# Reading a binding site through single and combined changes

The target has only one histidine in the chain shown, and it lies on a strand at the site where this binder docks. Around it are nonpolar side chains, several lysines, and loops bearing prolines and acidic residues. A binder here must satisfy all of these neighbors at once.

The target is a CheC domain protein from Peptoclostridium; CheC proteins take part in bacterial chemotaxis. The binder is a 90-residue minibinder. All structures and binding outcomes below come from computation; none has been measured in a laboratory.

Target sequence: MEYIDSFVEAGSQILTSMAQLECNMREPYFIDNELNAENVVIMVGVTGELKGHAMLSMNEGLAKGIASKMMMGMPVETLDDMAKSALSELTNMVMGTTATKLEGKGLSIDITPPSLMTGERLSVSNDAIKTVCIPIETDLGDINFNVSIKNK

Starting binder, the first parent sequence: MTLEEKAKEVLEKYPDYDLDYNLVKNGDGEPVFAVIHFFSKDDEPFTDDEIEQIAKDNPDVDVMPYDDDGSTEVEPTINGSDGDFIFLRY

Structure prediction before any mutation:
């Protein structure tokens, strides 16, 4: 995917600036099979000159840590509505920044609001589109930024 | 009717739409969410009438509009996401 760098740069920028994470963006790779998404998935639809979706996935502990950082250090013991709203806002900023960077490359997209899903050992499958995984190592644990985009 | 069967029923109602279908399963392999993104035809925004008709045709699912001016809410729920999501009730 020639546009994956915009996702990598946006993820690094927003996770560092808004969630105050120390991020090591690992080499992106293709996922041939069903994605193992742990406990928390935040999915955003993408439309316009690119179509598909993107998502962040992480374990519950990391999700709570991020929500706490978004809430100026307030303790987060459960993923309540306020914590879920913080995670959705972060994901929206990542995708909004991605859209801005893609516009700079001549690609116009729009994004949906995030859908946040929780569970135990979640997996996500999509038969029509290969997924690129952007592994993100942080000081609070690992995040996967998965991108399933096709051209028009 | 299973979640997967309901999702396929929705997909078959709209053969003229470009759709993005994601199936989410739990650790036991049970489908727990189905997320269907509707993409507009020919890059024209959905009209209010189109959105209303899709919602009327699928009363047992959450159907949320997507528009490209960013007017949707930023705080979606798992069962009530903003945008062009269909979350199937099972």
């Amino acid at each position: 995917m020639e546009y994956i760098d915009s996702f990598v740069e946006a993820g690094s920028q927003i996770l560092t600036s808004m969630a105050q994470l120390e991020c090591n963006m690992r080499e992106p790779y293709f996922i041939d099979n069903e994605l193992n998404a742990e406990n928390v998935v935040i999915m955003v639809g993408v439309t316009g000159e690119l179509k598909g979706h993107a998502m962040l996935s992480m374990n519950e502990g990391l999700a709570k840590g991020i929500a706490s950082k978004m809430m100026m250090g307030m303790p987060v013991e459960t993923l309540d509505d306020m914590a879920k709203s913080a995670l959705s806002e972060l994901t929206n900023m990542v995708m909004g920044t991605t859209a801005t960077k893609l516009e700079g490359k001549g690609l116009s997209i729009d994004i949906t609001p995030p859908s946040l899903m929780t569970g135990e050992r979640l997996s996500v499958s999509n038969d029509a589109i290969k997924t690129v995984c952007i592994p993100i190592e942080t000081d609070l644990g690992d995040i996967n930024f998965n991108v399933s985009i096709k051209n028009k | 009717m299973t979640l997967e069967e309901k999702a396929k029923e929705v997909l078959e109602k709209y053969p003229d739409y470009d759709l993005d279908y994601n199936l989410v399963k739990n650790g036991d392999g049970e489908p727990v969410f189905a997320v269907i993104h509707f993409f507009s035809k020919d890059d024209e925004p959905f009209t209010d009438d189109e959105i209303e008709q899709i919602a009327k045709d699928n009363p047992d699912v959450d159907v949320m509009p997507y528009d490209d001016d960013g007017s949707t809410e930023v705080e979606p729920t798992i069962n009530g996401s903003d945008g062009d999501f269909i979350f199937l009730r099972y």

The histidine is His53. In the starting model, the binder's Asp20 and Asn22 both hydrogen-bond to it. Nearby, the binder's first strand pairs with target residues Ser123 and Ser125, and its second strand lies over Met43 and Met117. Each round alters the current parent sequence, and a variant replaces that parent only if it is predicted to bind better.

## Round 1: asparagine in place of Phe39

What happens when a loop aromatic becomes small and polar? In the parent sequence, the binder's Phe39 packs against target residues Thr47, Lys51 and Gly52.

Predicted binding is reduced, so Phe39 stays. The modelled pose shifts, and Asn39 makes only slight contact with Val46, Thr47 and Lys51. Asp20 also loses its hydrogen bond to His53. Asparagine probably offers too little nonpolar surface to replace the ring.

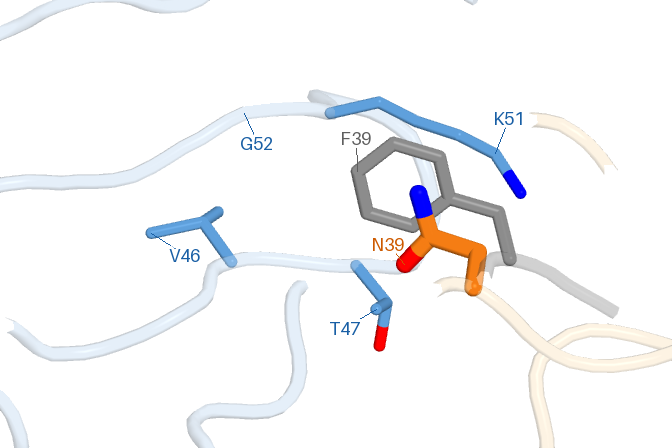
Asparagine in place of Phe39, with the old side chain gray, the new one orange, and target residues Val46, Thr47, Lys51 and Gly52 blue. Dashes in these pictures mark polar contacts in a single prediction; some don't hold up in repeat predictions, and the text doesn't count them.

## Round 2: glutamate in place of Val24, leucine in place of Phe39, serine in place of Asp84

Can the first strand carry a charge while two loop positions also change? Val24 packs on the target's Leu122 and Val124, Phe39 covers Thr47, Lys51 and Gly52, and Asp84 has no steady target contact.

The combination is predicted to be strongly damaging, and the parent sequence is kept. The model settles on no reliable pose, so new contacts cannot be read. A negative charge facing Leu122 and Val124 is a plausible contributor, but the three changes are not separated.

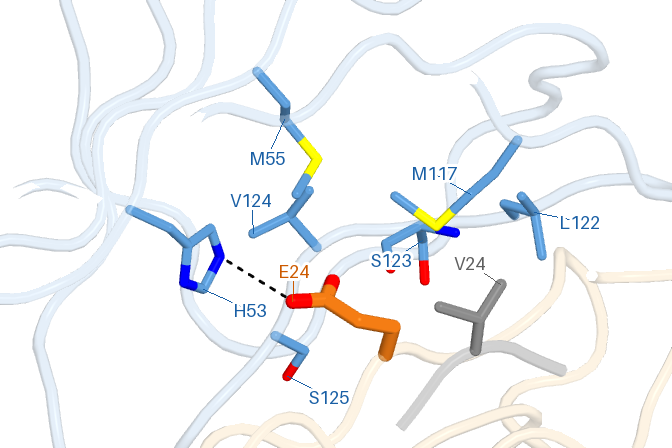
Glutamate in place of Val24, shown with target residues His53, Met55, Met117, Leu122, Ser123, Val124 and Ser125.

## Round 3: serine in place of Asp43

Does the acidic loop residue at 43 matter? Asp43 forms a salt bridge with the target's Lys152.

This change is predicted to weaken binding, and Asp43 remains. No dependable pose emerges for the variant. Serine is short and uncharged, so it may be unable to make up for the lost lysine contact.

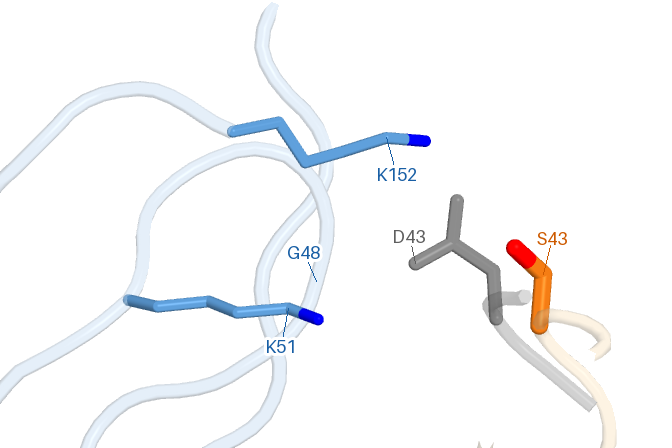
Serine in place of Asp43, with the variant laid onto the earlier design's pose and target residues Gly48, Lys51 and Lys152 drawn.

## Round 4: asparagine in place of Asp43, isoleucine in place of Thr72, leucine in place of Val74

What if position 43 loses its charge but keeps a polar amide, while two fourth-strand residues become larger and nonpolar? Asp43 pairs with Lys152; Thr72 and Val74 only graze the target's Pro113 and Pro114.

Predicted binding is essentially unchanged, and the parent sequence carries on. In a shifted pose, Asn43 packs on Gly48 and hydrogen-bonds to Lys51, while Ile72 and Leu74 have no steady contact. Asparagine's polar side chain may partly stand in for the lost charge, though its companions could mask a cost or a benefit.

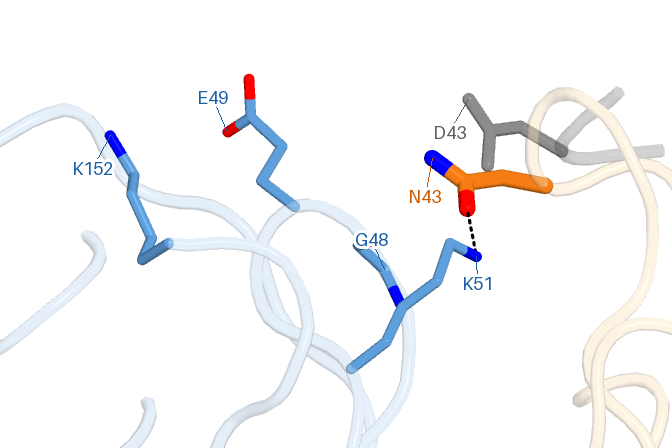
Asparagine in place of Asp43, shown with target residues Gly48, Glu49, Lys51 and Lys152.

## Round 5: glutamine in place of Asn22, alanine in place of Leu23, glutamine in place of Glu75

How much freedom does the first strand have? Asn22 packs on Met43, His53 and Asn126 and hydrogen-bonds to the last two. Leu23 pairs backbone to backbone with Ser125, and Glu75 has no steady contact.

The trio is predicted to bind far more weakly, and none of it is carried forward. There is no trustworthy pose to inspect. Alanine could in principle keep the backbone pairing, so the known contacts do not show which change does the harm.

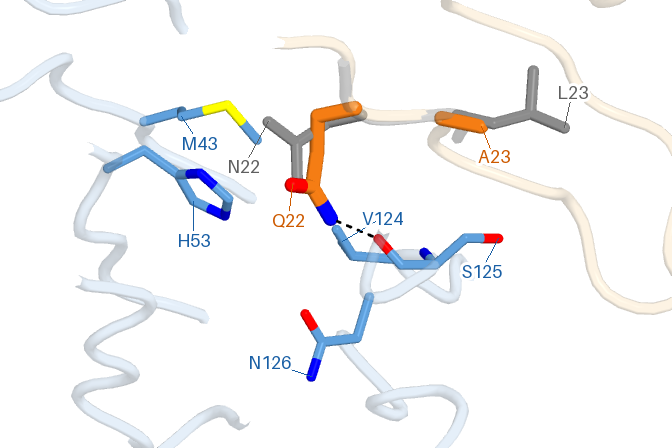
Glutamine in place of Asn22 and alanine in place of Leu23, shown with target residues Met43, His53, Val124, Ser125 and Asn126.

## Round 6: valine in place of Phe39

Is a smaller nonpolar side chain enough at 39? The phenylalanine reaches Thr47, Lys51 and Gly52.

The change is expected to reduce affinity, so Phe39 stays once more. Val39 packs only on Thr47, and in the shifted pose Asp20 loses its hydrogen bonds to His53 and Asn126. Valine is nonpolar but small, which suggests that size matters here as well as polarity.

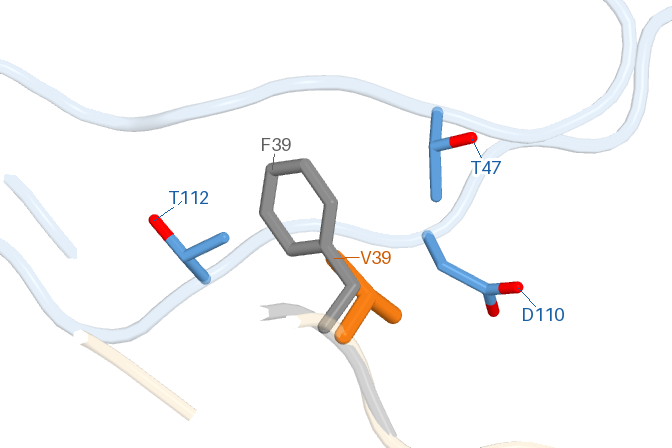
Valine in place of Phe39, with the old binder laid onto the new pose and target residues Thr47, Asp110 and Thr112 drawn.

## Round 7: lysine in place of Leu88

What does a long, positively charged side chain do on the fifth strand? Leu88 has no steady contact with the target.

Predicted binding is improved, and Lys88 enters the parent sequence. The lysine packs on Thr112 and Ser115, hydrogen-bonds to Ser115, and also hydrogen-bonds to the backbone of Pro113 and Pro114. Elsewhere, Glu75 gains a hydrogen bond to Thr47. The likely advantage is a polar, charged group where the target offers polar partners.

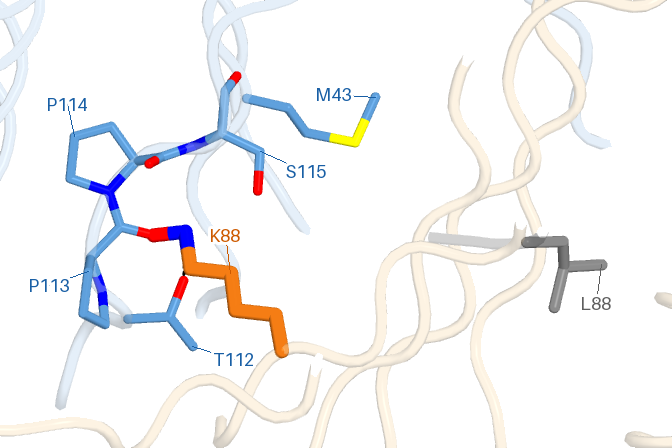
Lysine in place of Leu88, with the old binder laid onto the new pose and target residues Met43, Thr112, Pro113, Pro114 and Ser115 drawn.

## Round 8: tyrosine in place of Asn22, methionine in place of Phe39, proline in place of Lys88

Can three contacting positions change together? Asn22 holds His53 and Asn126, Phe39 now packs on Lys51, Gly52 and Lys150, and Lys88 has the contacts just described.

The set is predicted to be severely damaging, and the parent sequence is unchanged. Again the model gives no reliable pose. Proline cannot supply lysine's charge or its side-chain hydrogen bonds, which may contribute, but the changes at 22 and 39 are equally open to blame.

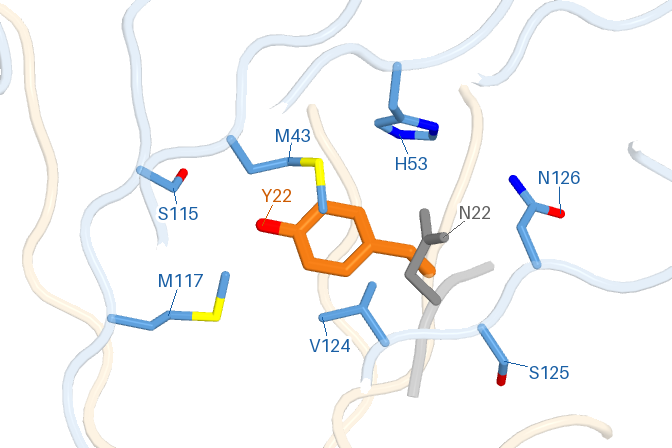
Tyrosine in place of Asn22, shown with target residues Met43, His53, Ser115, Met117, Val124, Ser125 and Asn126.

## Round 9: tyrosine in place of Phe39

Does an added hydroxyl suit position 39 if the aromatic ring is kept? Phe39 packs on Lys51, Gly52 and Lys150.

Predicted binding is weaker, so phenylalanine is retained. Tyr39 packs on Thr47 and hydrogen-bonds to the backbone of Gly52, yet the pose shifts and Asp20 loses its bonds to His53 and Asn126. The added polar group may cost more through this rearrangement than its own bond returns.

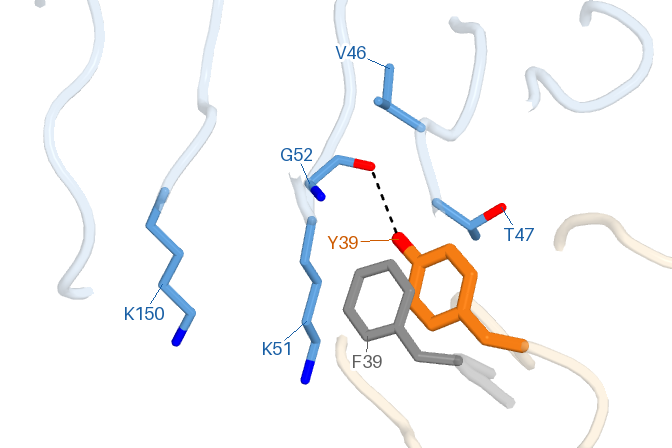
Tyrosine in place of Phe39, shown with target residues Val46, Thr47, Lys51, Gly52 and Lys150.

## Round 10: tyrosine in place of Asn22, leucine in place of Val35, glutamate in place of Asp43

What if the first strand gains a ring while positions 35 and 43 change subtly? Asn22 keeps its contacts with Met43, His53 and Asn126, Val35 packs on Met43 and Met117, and Asp43 now forms a salt bridge with Lys51.

Together these changes are predicted to weaken binding, and none is kept. Tyr22 packs on Met43, His53, Val124 and Asn126 and hydrogen-bonds to the backbone of Gly52. Leu35 touches only Met117, and Glu43 lies near the target's Asp110. Repulsion between those two negative charges is one possible cause among several.

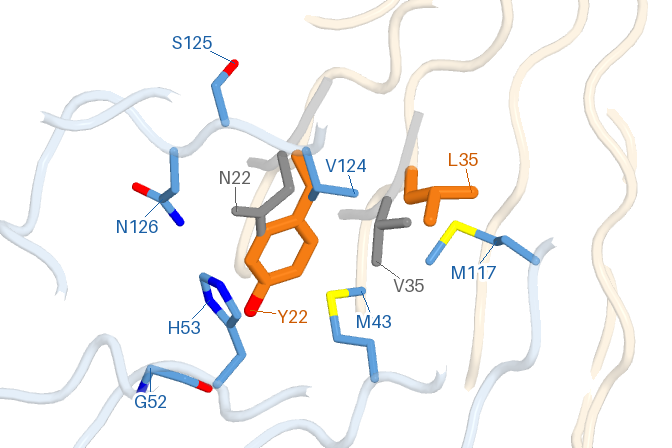
Tyrosine in place of Asn22 and leucine in place of Val35, shown with target residues Met43, Gly52, His53, Met117, Val124, Ser125 and Asn126.

## Round 11: tyrosine in place of Leu19, leucine in place of Ser71, aspartate in place of Ile86

What can three positions at the margins of the interface contribute? Leu19 only brushes Lys150, while Ser71 and Ile86 have no steady target contact.

The combination is predicted to strengthen binding by a large margin, and all three changes join the parent sequence. Tyr19 hydrogen-bonds to Asp127, and Leu71 packs on Thr47 and Thr112. Asp86 forms a salt bridge with Lys84 and pairs through its backbone with Thr118. Opposite charges plausibly favor the Asp86 contact, but the gain belongs to the set and cannot be divided.

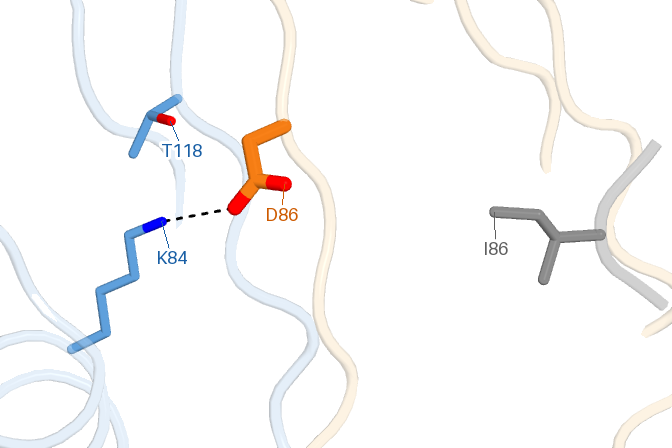
Aspartate in place of Ile86, with the old binder laid onto the new pose and target residues Lys84 and Thr118 drawn.

## Round 12: phenylalanine in place of Tyr90

Does the hydroxyl of the last residue matter? Tyr90 packs on Lys84, Ser85, Ser88 and Leu116, and its backbone pairs with that of Pro114.

The change is predicted to be tolerated, with binding about the same, and Tyr90 stays in the parent sequence. Phe90 keeps every one of these contacts. The ring appears to do the work, since the hydroxyl has no bond to the target in the model.

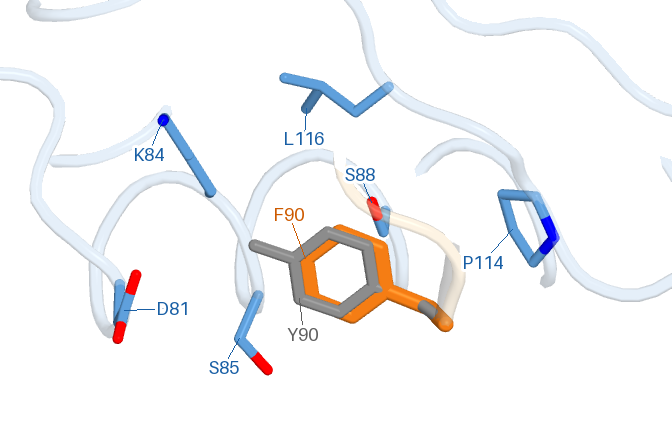
Phenylalanine in place of Tyr90, shown with target residues Asp81, Lys84, Ser85, Ser88, Pro114 and Leu116.

## Round 13: leucine in place of Phe39, tyrosine in place of Lys88

Can a loop ring and a strand charge both be given up, with a new ring at 88? Phe39 packs on Thr47 and Lys51. Lys88 now forms a salt bridge with Asp81 and pairs backbone to backbone with Leu116.

Predicted binding is reduced, and both original residues remain. Leu39 keeps only Lys51, and Tyr88 packs on Thr112. Tyr19 also loses its bond to Asp127. Tyrosine lacks the positive charge that pairs with Asp81, a likely part of the loss, though the change at 39 may share it.

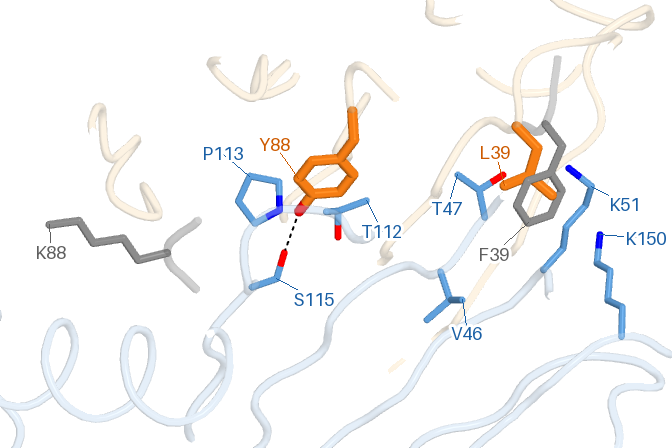
Leucine in place of Phe39 and tyrosine in place of Lys88, shown with target residues Val46, Thr47, Lys51, Thr112, Pro113, Ser115 and Lys150.

## Round 14: aspartate in place of Glu73, valine in place of Arg89

Do residues with little direct contact still matter? Glu73 has no steady partner, and Arg89 barely meets Pro114 and Ser115.

The pair is expected to reduce affinity, and the parent sequence stands. Neither new residue makes a steady contact. The pose shifts, Tyr19 loses its bond to Asp127, and Phe85 no longer packs on Met117. The contacts at 73 and 89 do not themselves explain the result.

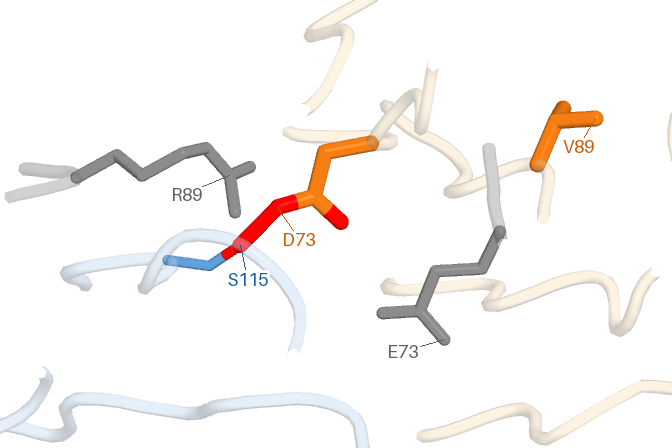
Valine in place of Arg89 and aspartate in place of Glu73, with the old binder laid onto the new pose and target residue Ser115 drawn.

## Round 15: phenylalanine in place of Val24, lysine in place of Phe39, valine in place of Phe87

What if bulk moves onto the first strand and away from two other positions? Val24 lightly touches Met117, Leu122, Ser123 and Val124. Phe39 packs on Thr47 and Lys51, and Phe87 on Ser115 and Met117.

Predicted binding is much weaker, and all three changes are dropped. No credible pose is available. Lysine at 39 would bring a positive charge toward the target's Lys51, a possible source of repulsion, but the separate effects remain unknown.

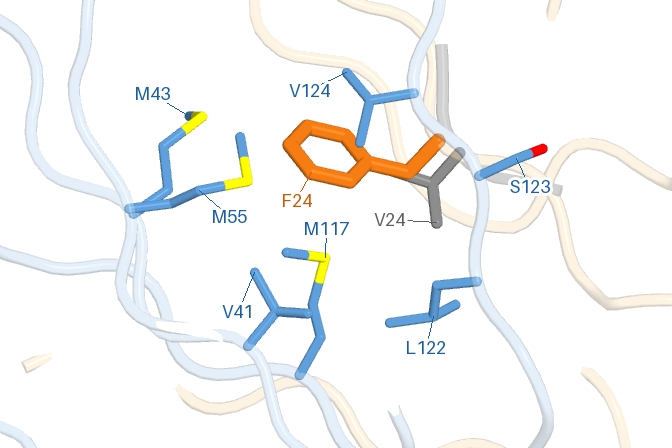
Phenylalanine in place of Val24, shown with target residues Val41, Met43, Met55, Met117, Leu122, Ser123 and Val124.

## Round 16: arginine in place of Tyr19, phenylalanine in place of His37, alanine in place of Leu71

Can extra aromatic packing at 37 accompany changes at 19 and 71? Tyr19 hydrogen-bonds to Asp127, His37 only skims Gly45 and Gly52, and Leu71 packs on Thr47 and Thr112.

The trio is predicted to be damaging, so the parent sequence is retained. Phe37 does pack on Met43, Gly45, His53 and Thr112, but Arg19 merely grazes Lys150 and Ala71 has no steady contact. Alanine's small size may explain the lost packing at 71; how much each change costs is unresolved.

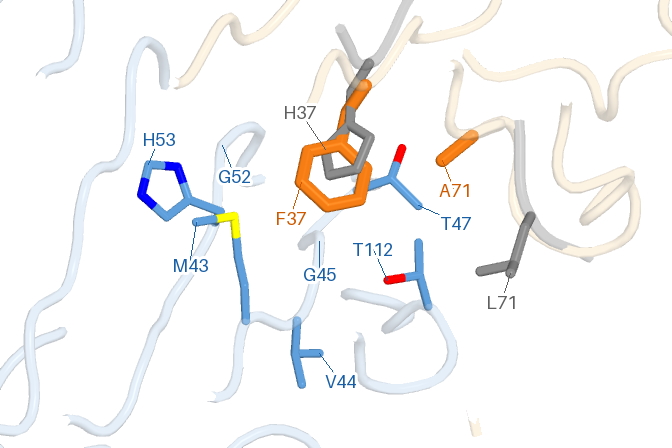
Phenylalanine in place of His37 and alanine in place of Leu71, shown with target residues Met43, Val44, Gly45, Thr47, Gly52, His53 and Thr112.

## Round 17: tryptophan in place of Leu71

Does a much larger side chain at 71 add anything? Leu71 packs on Thr47 and Thr112.

Predicted binding holds level, and leucine stays. Trp71 packs on the same two threonines, while Tyr66 gains a hydrogen bond to the backbone of Ile111. Both side chains are large and nonpolar enough to cover the threonines, which may be why neither is favored.

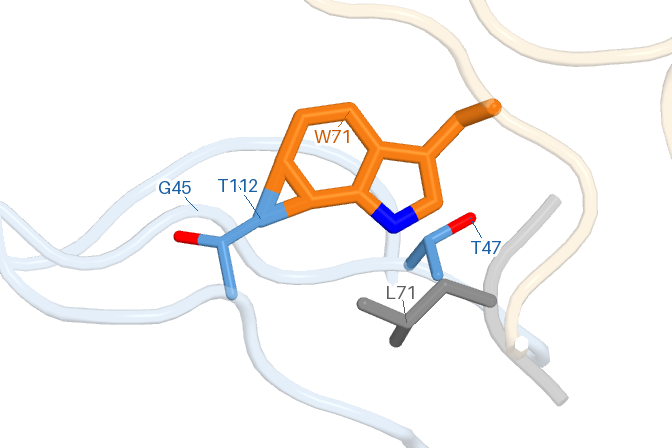
Tryptophan in place of Leu71, with the old binder laid onto the new pose and target residues Gly45, Thr47 and Thr112 drawn.

## Round 18: isoleucine in place of Val35, methionine in place of Asp68

What follows when one nonpolar residue grows slightly and an acidic one becomes nonpolar? Val35 lightly touches Met43. Asp68 has no steady contact in this parent sequence, although in the starting model it sits near the target's Asp110, a like charge.

The pair is predicted to be advantageous, and both changes are carried forward. Ile35 packs on Met43 and Met117, and Met68 packs on Thr47, Asp110, Ile111 and Thr112. Glu73 gains a hydrogen bond to Thr47, although Asp43 loses its salt bridge with Lys51. Added nonpolar surface is a reasonable explanation, but the two changes are not tested apart.

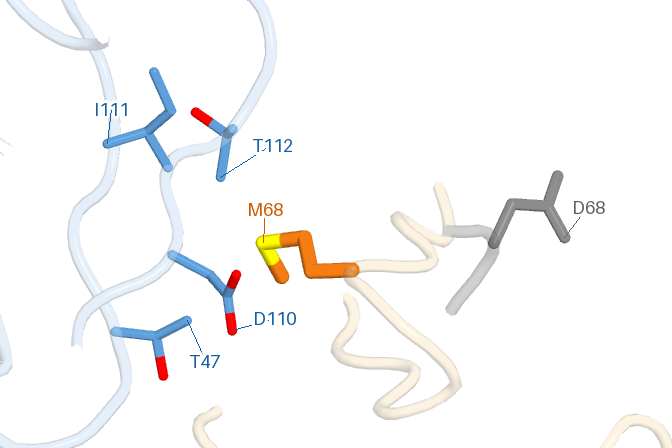
Methionine in place of Asp68, with the old binder laid onto the new pose and target residues Thr47, Asp110, Ile111 and Thr112 drawn.

## The sequence that remains

The parent sequence after round 18 is the best of the series, with far stronger predicted binding than the starting binder. It carries Tyr19, Ile35, Met68, Leu71, Asp86 and Lys88.

Final binder: MTLEEKAKEVLEKYPDYDYDYNLVKNGDGEPVFAIIHFFSKDDEPFTDDEIEQIAKDNPDVDVMPYDMDGLTEVEPTINGSDGDFDFKRY

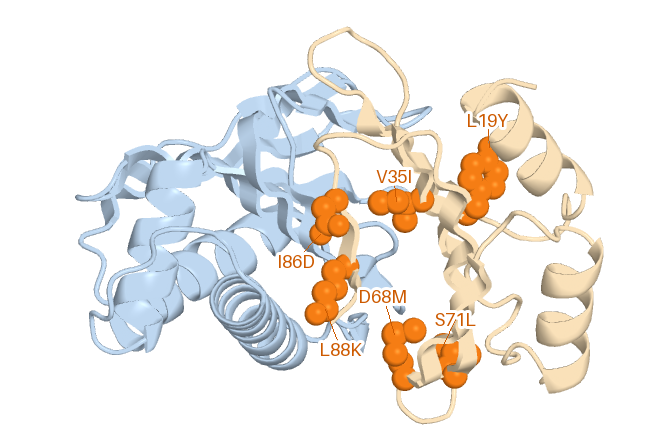
The whole final complex, with the target pale blue, the binder pale orange, and the side chains that differ from the start shown as orange spheres.

## What this target wants from a binder

The predictions favor a phenylalanine at 39, over Thr47 and Lys51. Asparagine, valine and tyrosine each lower predicted binding on their own; leucine, methionine and lysine appear only in losing combinations. The site seems to want a large, nonpolar ring there.

At 88, they favor lysine, which improves the prediction by itself and in the final model pairs with Asp81. Proline and tyrosine fare worse, but only alongside other changes. At 86, aspartate complements Lys84, though its benefit arrives together with Tyr19 and Leu71.

Around Thr47 and Thr112, nonpolar side chains look suitable. Leucine and tryptophan are equivalent at 71, and methionine at 68 belongs to a winning pair. Isoleucine at 35, in that same pair, covers Met43 and Met117. At 90, an aromatic ring suffices, with or without its hydroxyl.

On the first strand, caution is sensible. Asn22 bonds to His53, and every combination that alters it or Val24 loses, but no round isolates either. Position 43 is less clear: serine alone is unfavorable, asparagine is tolerated in company, and the final model lacks the aspartate's earlier salt bridge.

What to avoid, on these predictions, is shrinking or adding polarity at 39, and changing several contacting residues at once. It is also prudent to keep acidic side chains away from Asp110 and to place them near the target's lysines instead.